# Designing a nanobody against the exodeoxyribonuclease VII small subunit

The target was the exodeoxyribonuclease VII small subunit from Candidatus Saccharibacteria.

Target sequence: MSKEHKTINEQMAQLQELVGWFEGDDFEIEQALDKYAEAEKLARDIQVQLTEYKNQITVLKKRFDQTDL

Starting nanobody (numbered sequentially along the chain): QVKLEESGGGSVQTGGSLRLTCAASGRLSSSSIVGWFRQAPGKEREFVSGISLKNGATGYADSVKGRFTISRDNAKNTVDLQMNSLKPEDTAIYYCAAIPIVPIDGIRVPAMYWGQGTQVTVSS

Folding the sequences together gives this model.
């Protein structure tokens, strides 16, 4: 199995480049669907990683909240 | 959320014309792309035409070039598809789609929205 090891920061930069294409002046409508599919996949991958971080933070907060001081 | 509603579909003879309208309720960003797709019976949904709301650039599938014209009306928040010289192979359900850039959890992403579709039937 081959995996691309990219950080969230790298993936966010790639996503913002794709968003820049949509906002650019050298637009070709036929490419828009391919660019959208690429951006959608990238955004989904980022959201999965962010959800994992949020779950880790929630677990830590739950442990702190159970500590009586 | 963007809601899209198509209108203007119907039945015409070969060589006839129809004008489809896509009305958007909700805010589309100035970088939004709005387009038309169609799905004929037994076939996959296919691209027909699109327009950039930023600069008005247009694009067309080869099968409709010279016959169809996409245009926009920013005041009415609509995008129209003028269909001339219609052929039986243009028979399909026509869908409006929009790709605005929206913030999701603080991240700017393109998001795809679809209308419900309008039937176009071209008889021999």
């Amino acid at each position: 199995m081959s995996k691309e090891h990219k950080t969230i920061n790298e993936q966010m930069a790639q996503l913002q480049e794709l968003v820049g294409w949509f906002e650019g002046d050298d637009f070709e409508i036929e490419q828009a669907l391919d660019k959208y599919a690429e951006a959608e996949k990238l955004a989904r991958d980022i959201q999965v990683q962010l959800t994992e971080y949020k779950n880790q933070i929630t677990v830590l907060k739950k442990r702190f909240d159970q500590t009586d001081l | 959320q963007v809601k899209l509603e198509e209108s203007g579909g119907g039945s015409v003879q070969t060589g006839g014309s129809l004008r489809l309208t896509c009305a958007a309720s909700g805010r589309l960003s100035s970088s939004s792309i709005v387009g038309w797709f169609r799905q004929a019976p037994g076939k996959e949904r296919e691209f027909v035409s699109g327009i950039s709301l930023k600069n008005g650039a247009t694009g067309y599938a080869d099968s409709v070039k010279g016959r169809f014209t996409i245009s926009r009306d920013n005041a009415k928040n609509t995008v129209d598809l003028q269909m001339n010289s219609l052929k039986p192979e243009d028979t399909a359900i026509y869908y409006c789609a929009a790709i605005p850039i929206v913030p999701i959890d603080g991240i700017r992403v393109p998001a795809m929205y679809w209308g419900q579709g309008t039937q176009v039937t071209v008889s021999s």

All structures and effects on binding described here were computed, not measured.

## The surface around target F22

Under I33V+S52R, interaction with the target was predicted to be favoured. In binder CDR2, S52 had simply rested against target F27. R52 kept that contact and added hydrogen bonds to the backbone of target F22 and G24, as suits a long side chain tipped with hydrogen-bond donors. In CDR1, the smaller V33 stayed on target F27 but traded F22 for I29. Binder I99 also reached target F22, while binder K54 lost its packing against target E23. The new hydrogen bonds were a plausible source of the gain, although neither mutation was tested alone. This mutant became the parent, the design on which further mutations were made.

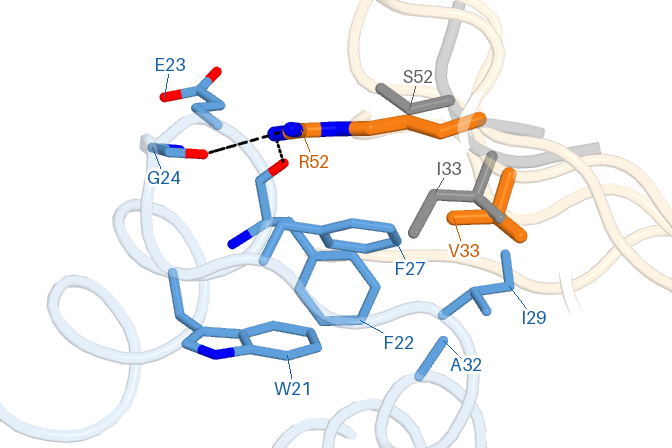
S52R+I33V near target F22, G24, F27 and I29, with old side chains in gray, new ones in orange and target residues in blue. Each close-up shows one of several predicted models, with close polar atoms joined by dashes; the text follows the consensus of the predictions, so the two can differ.

Introducing G50L+I101Y sharply decreased the predicted affinity. Binder G50 in CDR2 had only grazed target I29, while I101 in CDR3 had lain against target V19 and F22. The mutant could not be placed reliably on the target, so its contacts were unknown. Both mutations added bulk, and either might have crowded the interface.

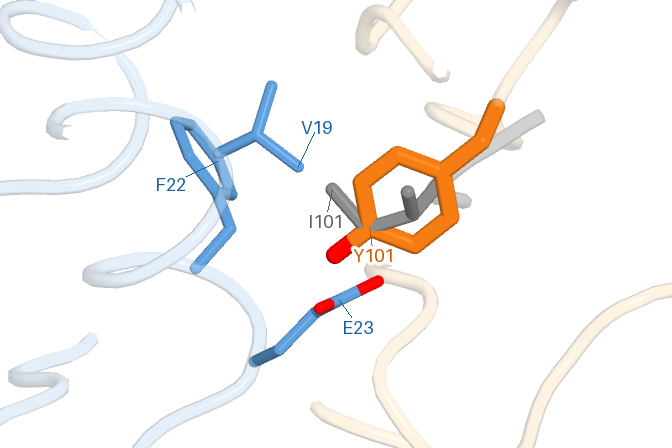
I101Y beside target V19, F22 and E23.

For P110R alone, the computed verdict was much worse binding. Binder P110 in CDR3 had nestled among target F22, Y36 and A39, and with arginine there no dependable binding arrangement emerged. Proline offers a compact nonpolar ring and restrains the backbone, and a long, charged replacement probably sacrificed both advantages.

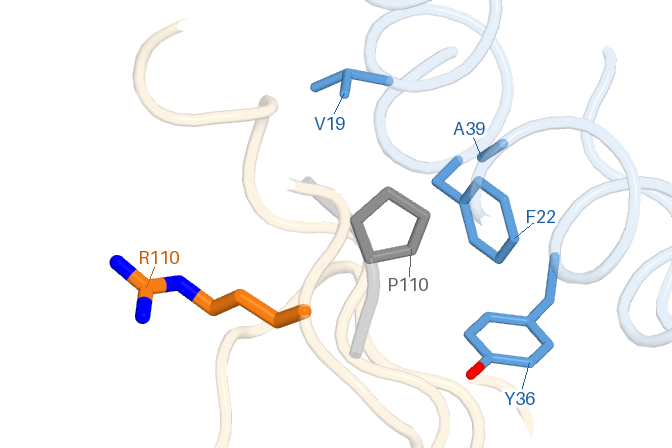
P110R, laid onto the parent's pose, beside target V19, F22, Y36 and A39.

## The CDR2 and CDR3 loops

For N55G+P103T, the model expected binding to rise. Neither binder position, 55 in CDR2 or 103 in CDR3, touched the target consistently before or after. Elsewhere, binder V33 shifted from target I29 to F22. The contacts did not really explain the gain, though adding a glycine and removing a proline could have let the loops settle differently. Both mutations were carried into the new parent.

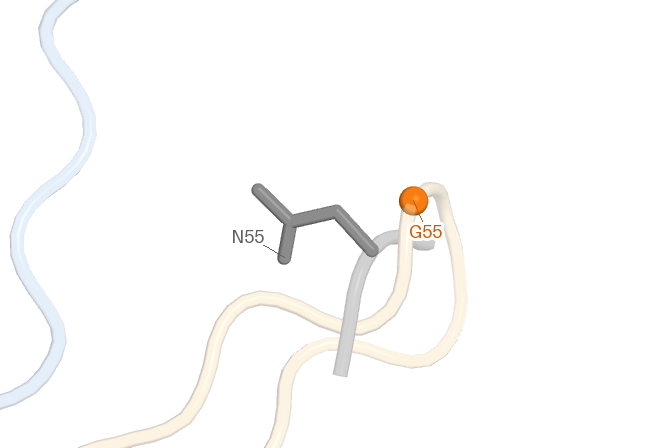
N55G, with no target residue close enough to be drawn.

With I99M, the binder was predicted to bind far less avidly. I99 in CDR3 had touched target F22 and Y36, whereas M99 kept Y36 but exchanged F22 for target L33. Binder V33 also slipped from target F22 to I29, and a new hydrogen bond from binder R52 to the target E23 backbone did not compensate. Since methionine is also hydrophobic, shape seemed to matter here: branched isoleucine apparently fitted against target F22 better than a flexible, unbranched chain.

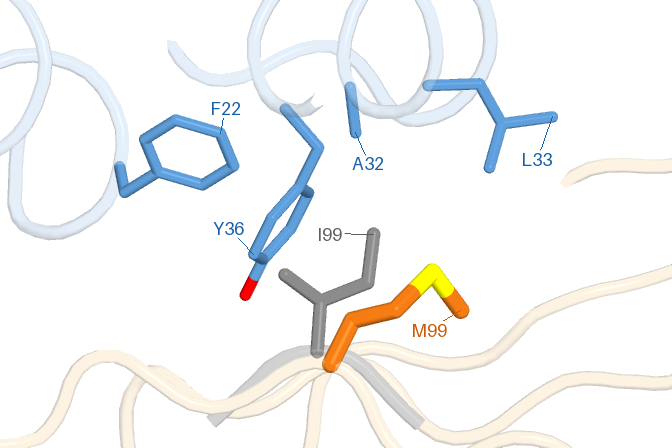
I99M among target F22, A32, L33 and Y36.

Once R108Y+P110Y was made, the binder was expected to grip much more loosely than the parent. Binder R108 in CDR3 had formed a salt bridge with target E23, and P110 had sat against target F22, Y36 and A39. No trustworthy complex was obtained for the mutant. It had lost a charge and put a large ring in place of a small one, and the two effects could not be separated.

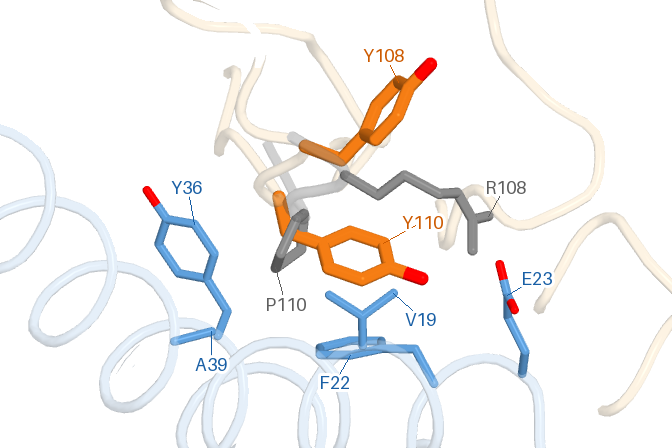
P110Y+R108Y near target V19, F22, E23, Y36 and A39.

Under V109Q, the modelled interaction was favoured. Binder V109 in CDR3 had touched target L15, and the longer glutamine kept that contact while extending to target A43. The neighbouring binder R108 also gained a hydrogen bond through its backbone to target Q16. Glutamine is polar at its tip, but its methylene groups can lie along nonpolar surfaces, so reach may have been what counted. V109Q joined the parent.

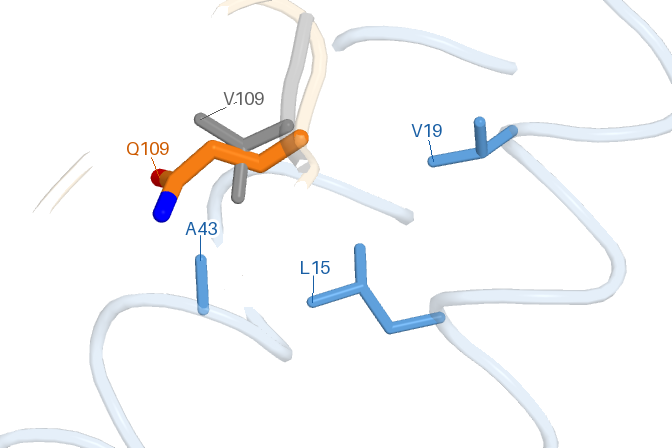
V109Q beside target L15, V19 and A43.

## CDR1 and the target surface from F22 to I29

Introducing V33S decreased the predicted affinity. Binder V33 had rested against the rings of target F22 and F27, but serine merely brushed target F27 and I29. Binder R52 gained a hydrogen bond to the target E23 backbone and binder I99 reached target A32, without making up the loss. A small hydroxyl side chain was probably poor cover for this aromatic patch.

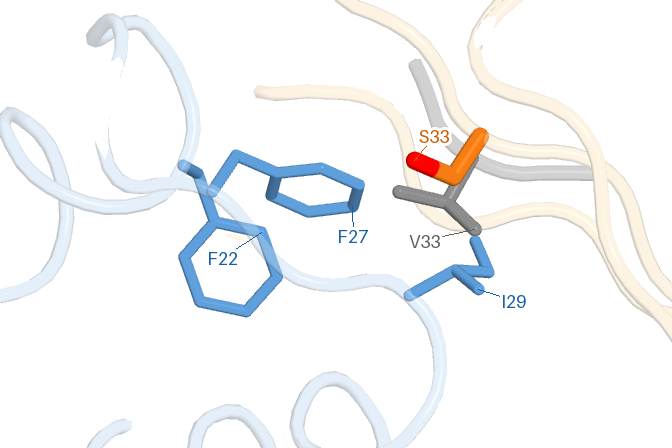
V33S near target F22, F27 and I29.

For S31Q+V33F, the computed verdict was worsened binding. Binder Q31 touched target E23 just as serine had, while F33 kept target F27 but lost F22. Binder R52 left target F27, binder I99 left target Y36, and binder K54 lost its hydrogen bond to the target E23 backbone. In exchange, R52 bonded to that backbone and binder framework residue F47 met target I29. The scattered changes suggested that a ring at position 33 was too large, although S31Q may have contributed.

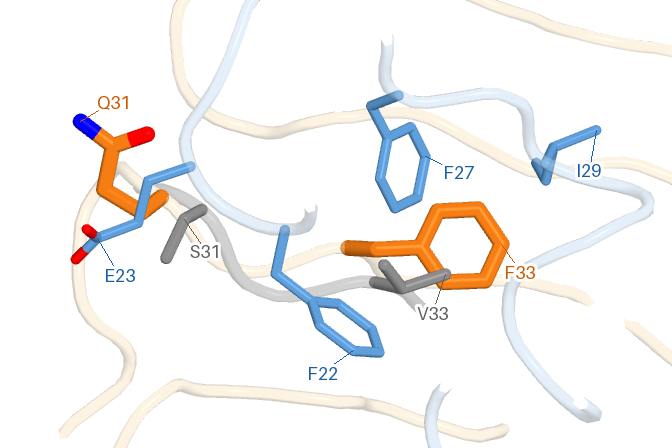
V33F+S31Q near target F22, E23, F27 and I29.

For S31R, the model expected binding to fall. Binder R31 kept serine's contact with target E23 and added a hydrogen bond to its backbone, but formed no salt bridge. Meanwhile binder K54 lost its own bond to that backbone, and binder V33 lost target F22. The new bond thus appeared to displace an existing one, a reminder to judge an added contact together with its effects on neighbours.

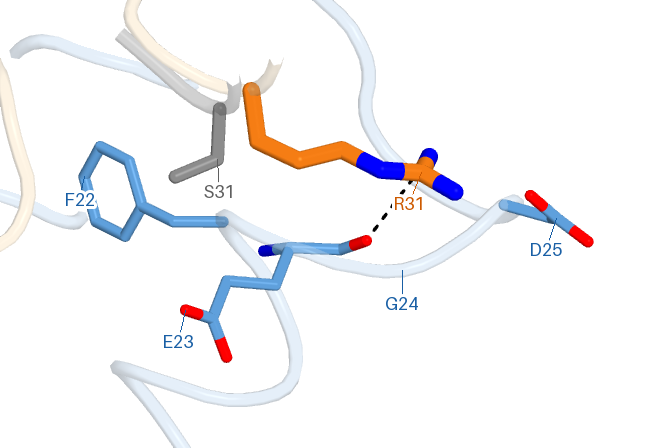
S31R beside target F22, E23, G24 and D25.

## CDR3 and the target's helical face

With I99V+M112F, the binder was predicted to bind less avidly. Shortened to valine, binder residue 99 lost target Y36 and only skimmed F22. Further along CDR3, F112 kept methionine's contact with target Y36 and added L33. Binder V33 lost target F22, and the bond from binder K54 to target E23 disappeared. As with I99M, a loosened hold on target F22 was a possible cause, though this time the mutation was not isolated.

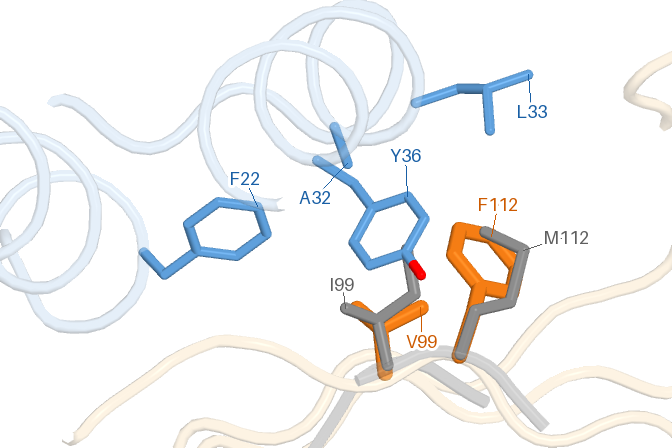
I99V+M112F among target F22, A32, L33 and Y36.

Once A57G+R108F was made, the expected grip was far looser than the parent's. Binder A57 in CDR2 had touched target F27, which glycine scarcely reached. Binder F108 gave up the salt bridge to target E23 and the backbone bond to Q16, lying instead against target L15, V19, Y36, A39, E40 and A43. Binder P110 gained target E40, and the backbone of binder A111 bonded to target Y36. However, binder I99 lost target F22, I101 lost target V19, and K54 lost its bond to target E23. The broad new hydrophobic contact seemed to come at the expense of the established fit.

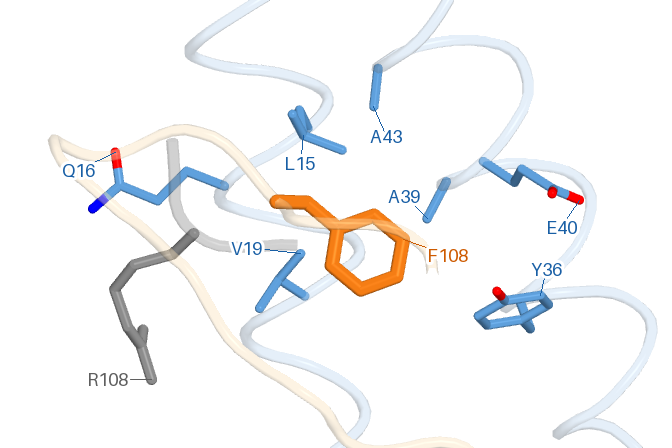
R108F among target L15, Q16, V19, Y36, A39, E40 and A43.

Under R52I+R108Y, the modelled interaction was strongly disfavoured. Binder I52 still touched target F27, but its side chain could not hydrogen-bond to the backbone of target F22 and G24. Binder Y108 lay against target V19 and replaced the E23 salt bridge with a neutral hydrogen bond, while the Q16 bond vanished. Binder K54 gained a salt bridge with target D25 and binder I107 reached target I46 and Q47, but binder V33 lost target F22. The polar contacts of the two arginines were probably worth more than these gains, in unknown shares.

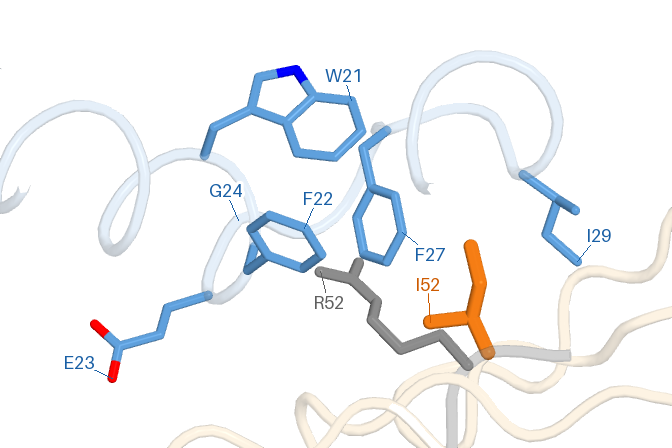
R52I near target F22, E23, G24 and F27.

Introducing I101Y+P110T greatly decreased the predicted affinity. Binder Y101 retained target V19 and F22 and added E23, while T110 retained target F22 and Y36 but lost A39. Binder Q109 came away from target L15, and binder K54 lost its bond to target E23. Either the extra bulk at 101 or the loss of proline's shape at 110 could have unsettled CDR3.

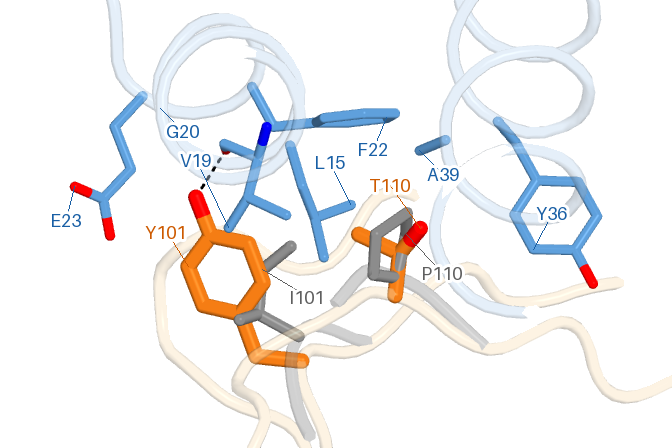
P110T+I101Y near target V19, F22, E23, Y36 and A39.

## CDR2 and the target loop at F27

For R52F+M112L, the computed verdict was worsened binding. Binder F52 stayed against target F27 but forfeited the hydrogen bonds to target F22 and G24. Binder L112 touched target Y36 as methionine had, and binder F47 gained target I29. The missing hydrogen bonds were the likelier explanation, although a cost from M112L could not be excluded.

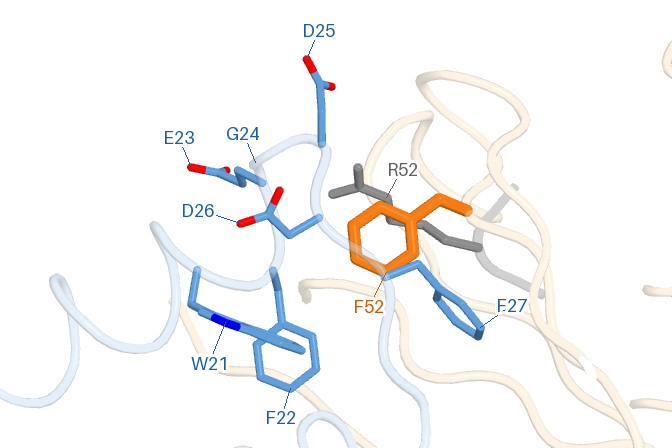
R52F near target F22, G24, D25 and F27.

For A57I+P100A, the model expected binding to hold about steady. Binder I57 touched target F27 as alanine had, and position 100 in CDR3 made no consistent target contact with either side chain. Binder F47 again picked up target I29. Position 57 apparently had room for a larger hydrophobic group, but the pair offered no clear benefit and was not kept.

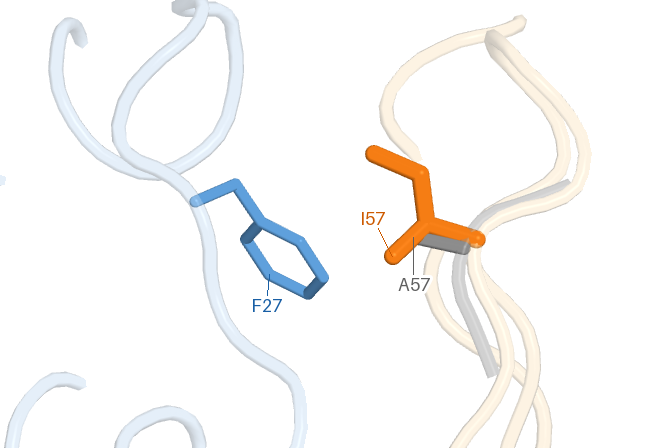
A57I beside target F27.

With R52N+R108G, the binder was predicted to bind far less avidly. Binder N52 hydrogen-bonded to the backbone of target G24 and F27 and touched D25 and F27, but lost the bond to F22. Binder G108 lost both the E23 salt bridge and the Q16 bond, making only glancing contact with target L15 and V19. Binder V33 left target F22 and binder I107 left target M12, while binder F47 and K54 gained contact with target I29 and D25, respectively. Because asparagine preserved part of the polar role at 52, suspicion fell on R108G, without proof.

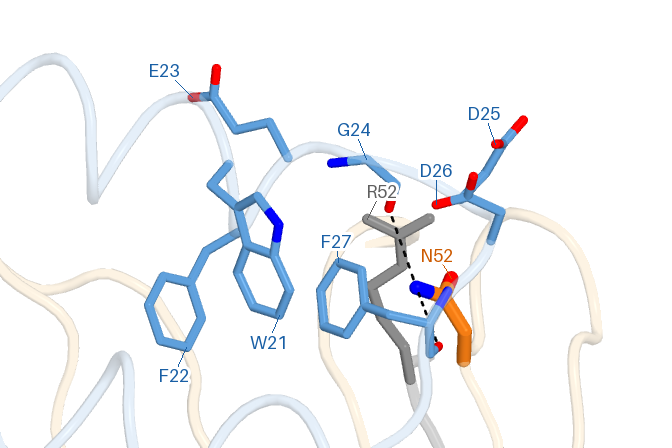
R52N near target F22, G24, D25 and F27.

## The interface as a whole

The best design carried I33V+S52R+N55G+P103T+V109Q. It was predicted to bind far better than the starting nanobody, and its interface was modelled with confidence.

Final sequence: QVKLEESGGGSVQTGGSLRLTCAASGRLSSSSVVGWFRQAPGKEREFVSGIRLKGGATGYADSVKGRFTISRDNAKNTVDLQMNSLKPEDTAIYYCAAIPIVTIDGIRQPAMYWGQGTQVTVSS

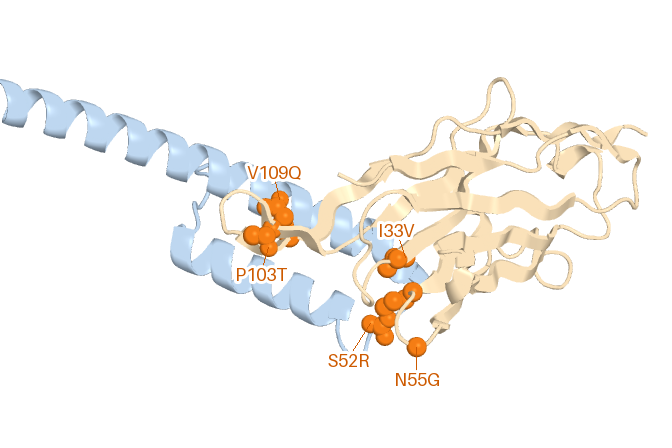
The final complex, with the target in pale blue, the binder in pale orange and side chains that differ from the start as orange spheres.

The predictions favoured closely fitted nonpolar side chains around target F22: valine at binder position 33, isoleucine at 99 and 101, and proline at 110. The evidence was most direct at 33, 99 and 110, where single replacements weakened predicted binding. Around this core, binder A57 met target F27, F37 met target L33, M112 met target Y36 and I107 met target M12. At 109, glutamine, which spanned target L15 and A43, was preferred to valine.

At the polar edge, the models favoured binder R52 bonding to the backbone of target F22 and G24, binder K54 bonding to the backbone of target E23, and binder R108 pairing with the E23 carboxylate. Every mutant that replaced either arginine fared worse, though each also carried a second mutation. Binder G55 and T103 were favoured as a pair, despite lying away from the steady contacts.

The predictions argued against enlarging binder S31, putting serine or an aromatic ring at 33, reshaping I99, placing tyrosine at 101 or replacing P110. New contacts generally did not pay when they came with a weaker hold on target F22 or the loss of polar bonds around target E23.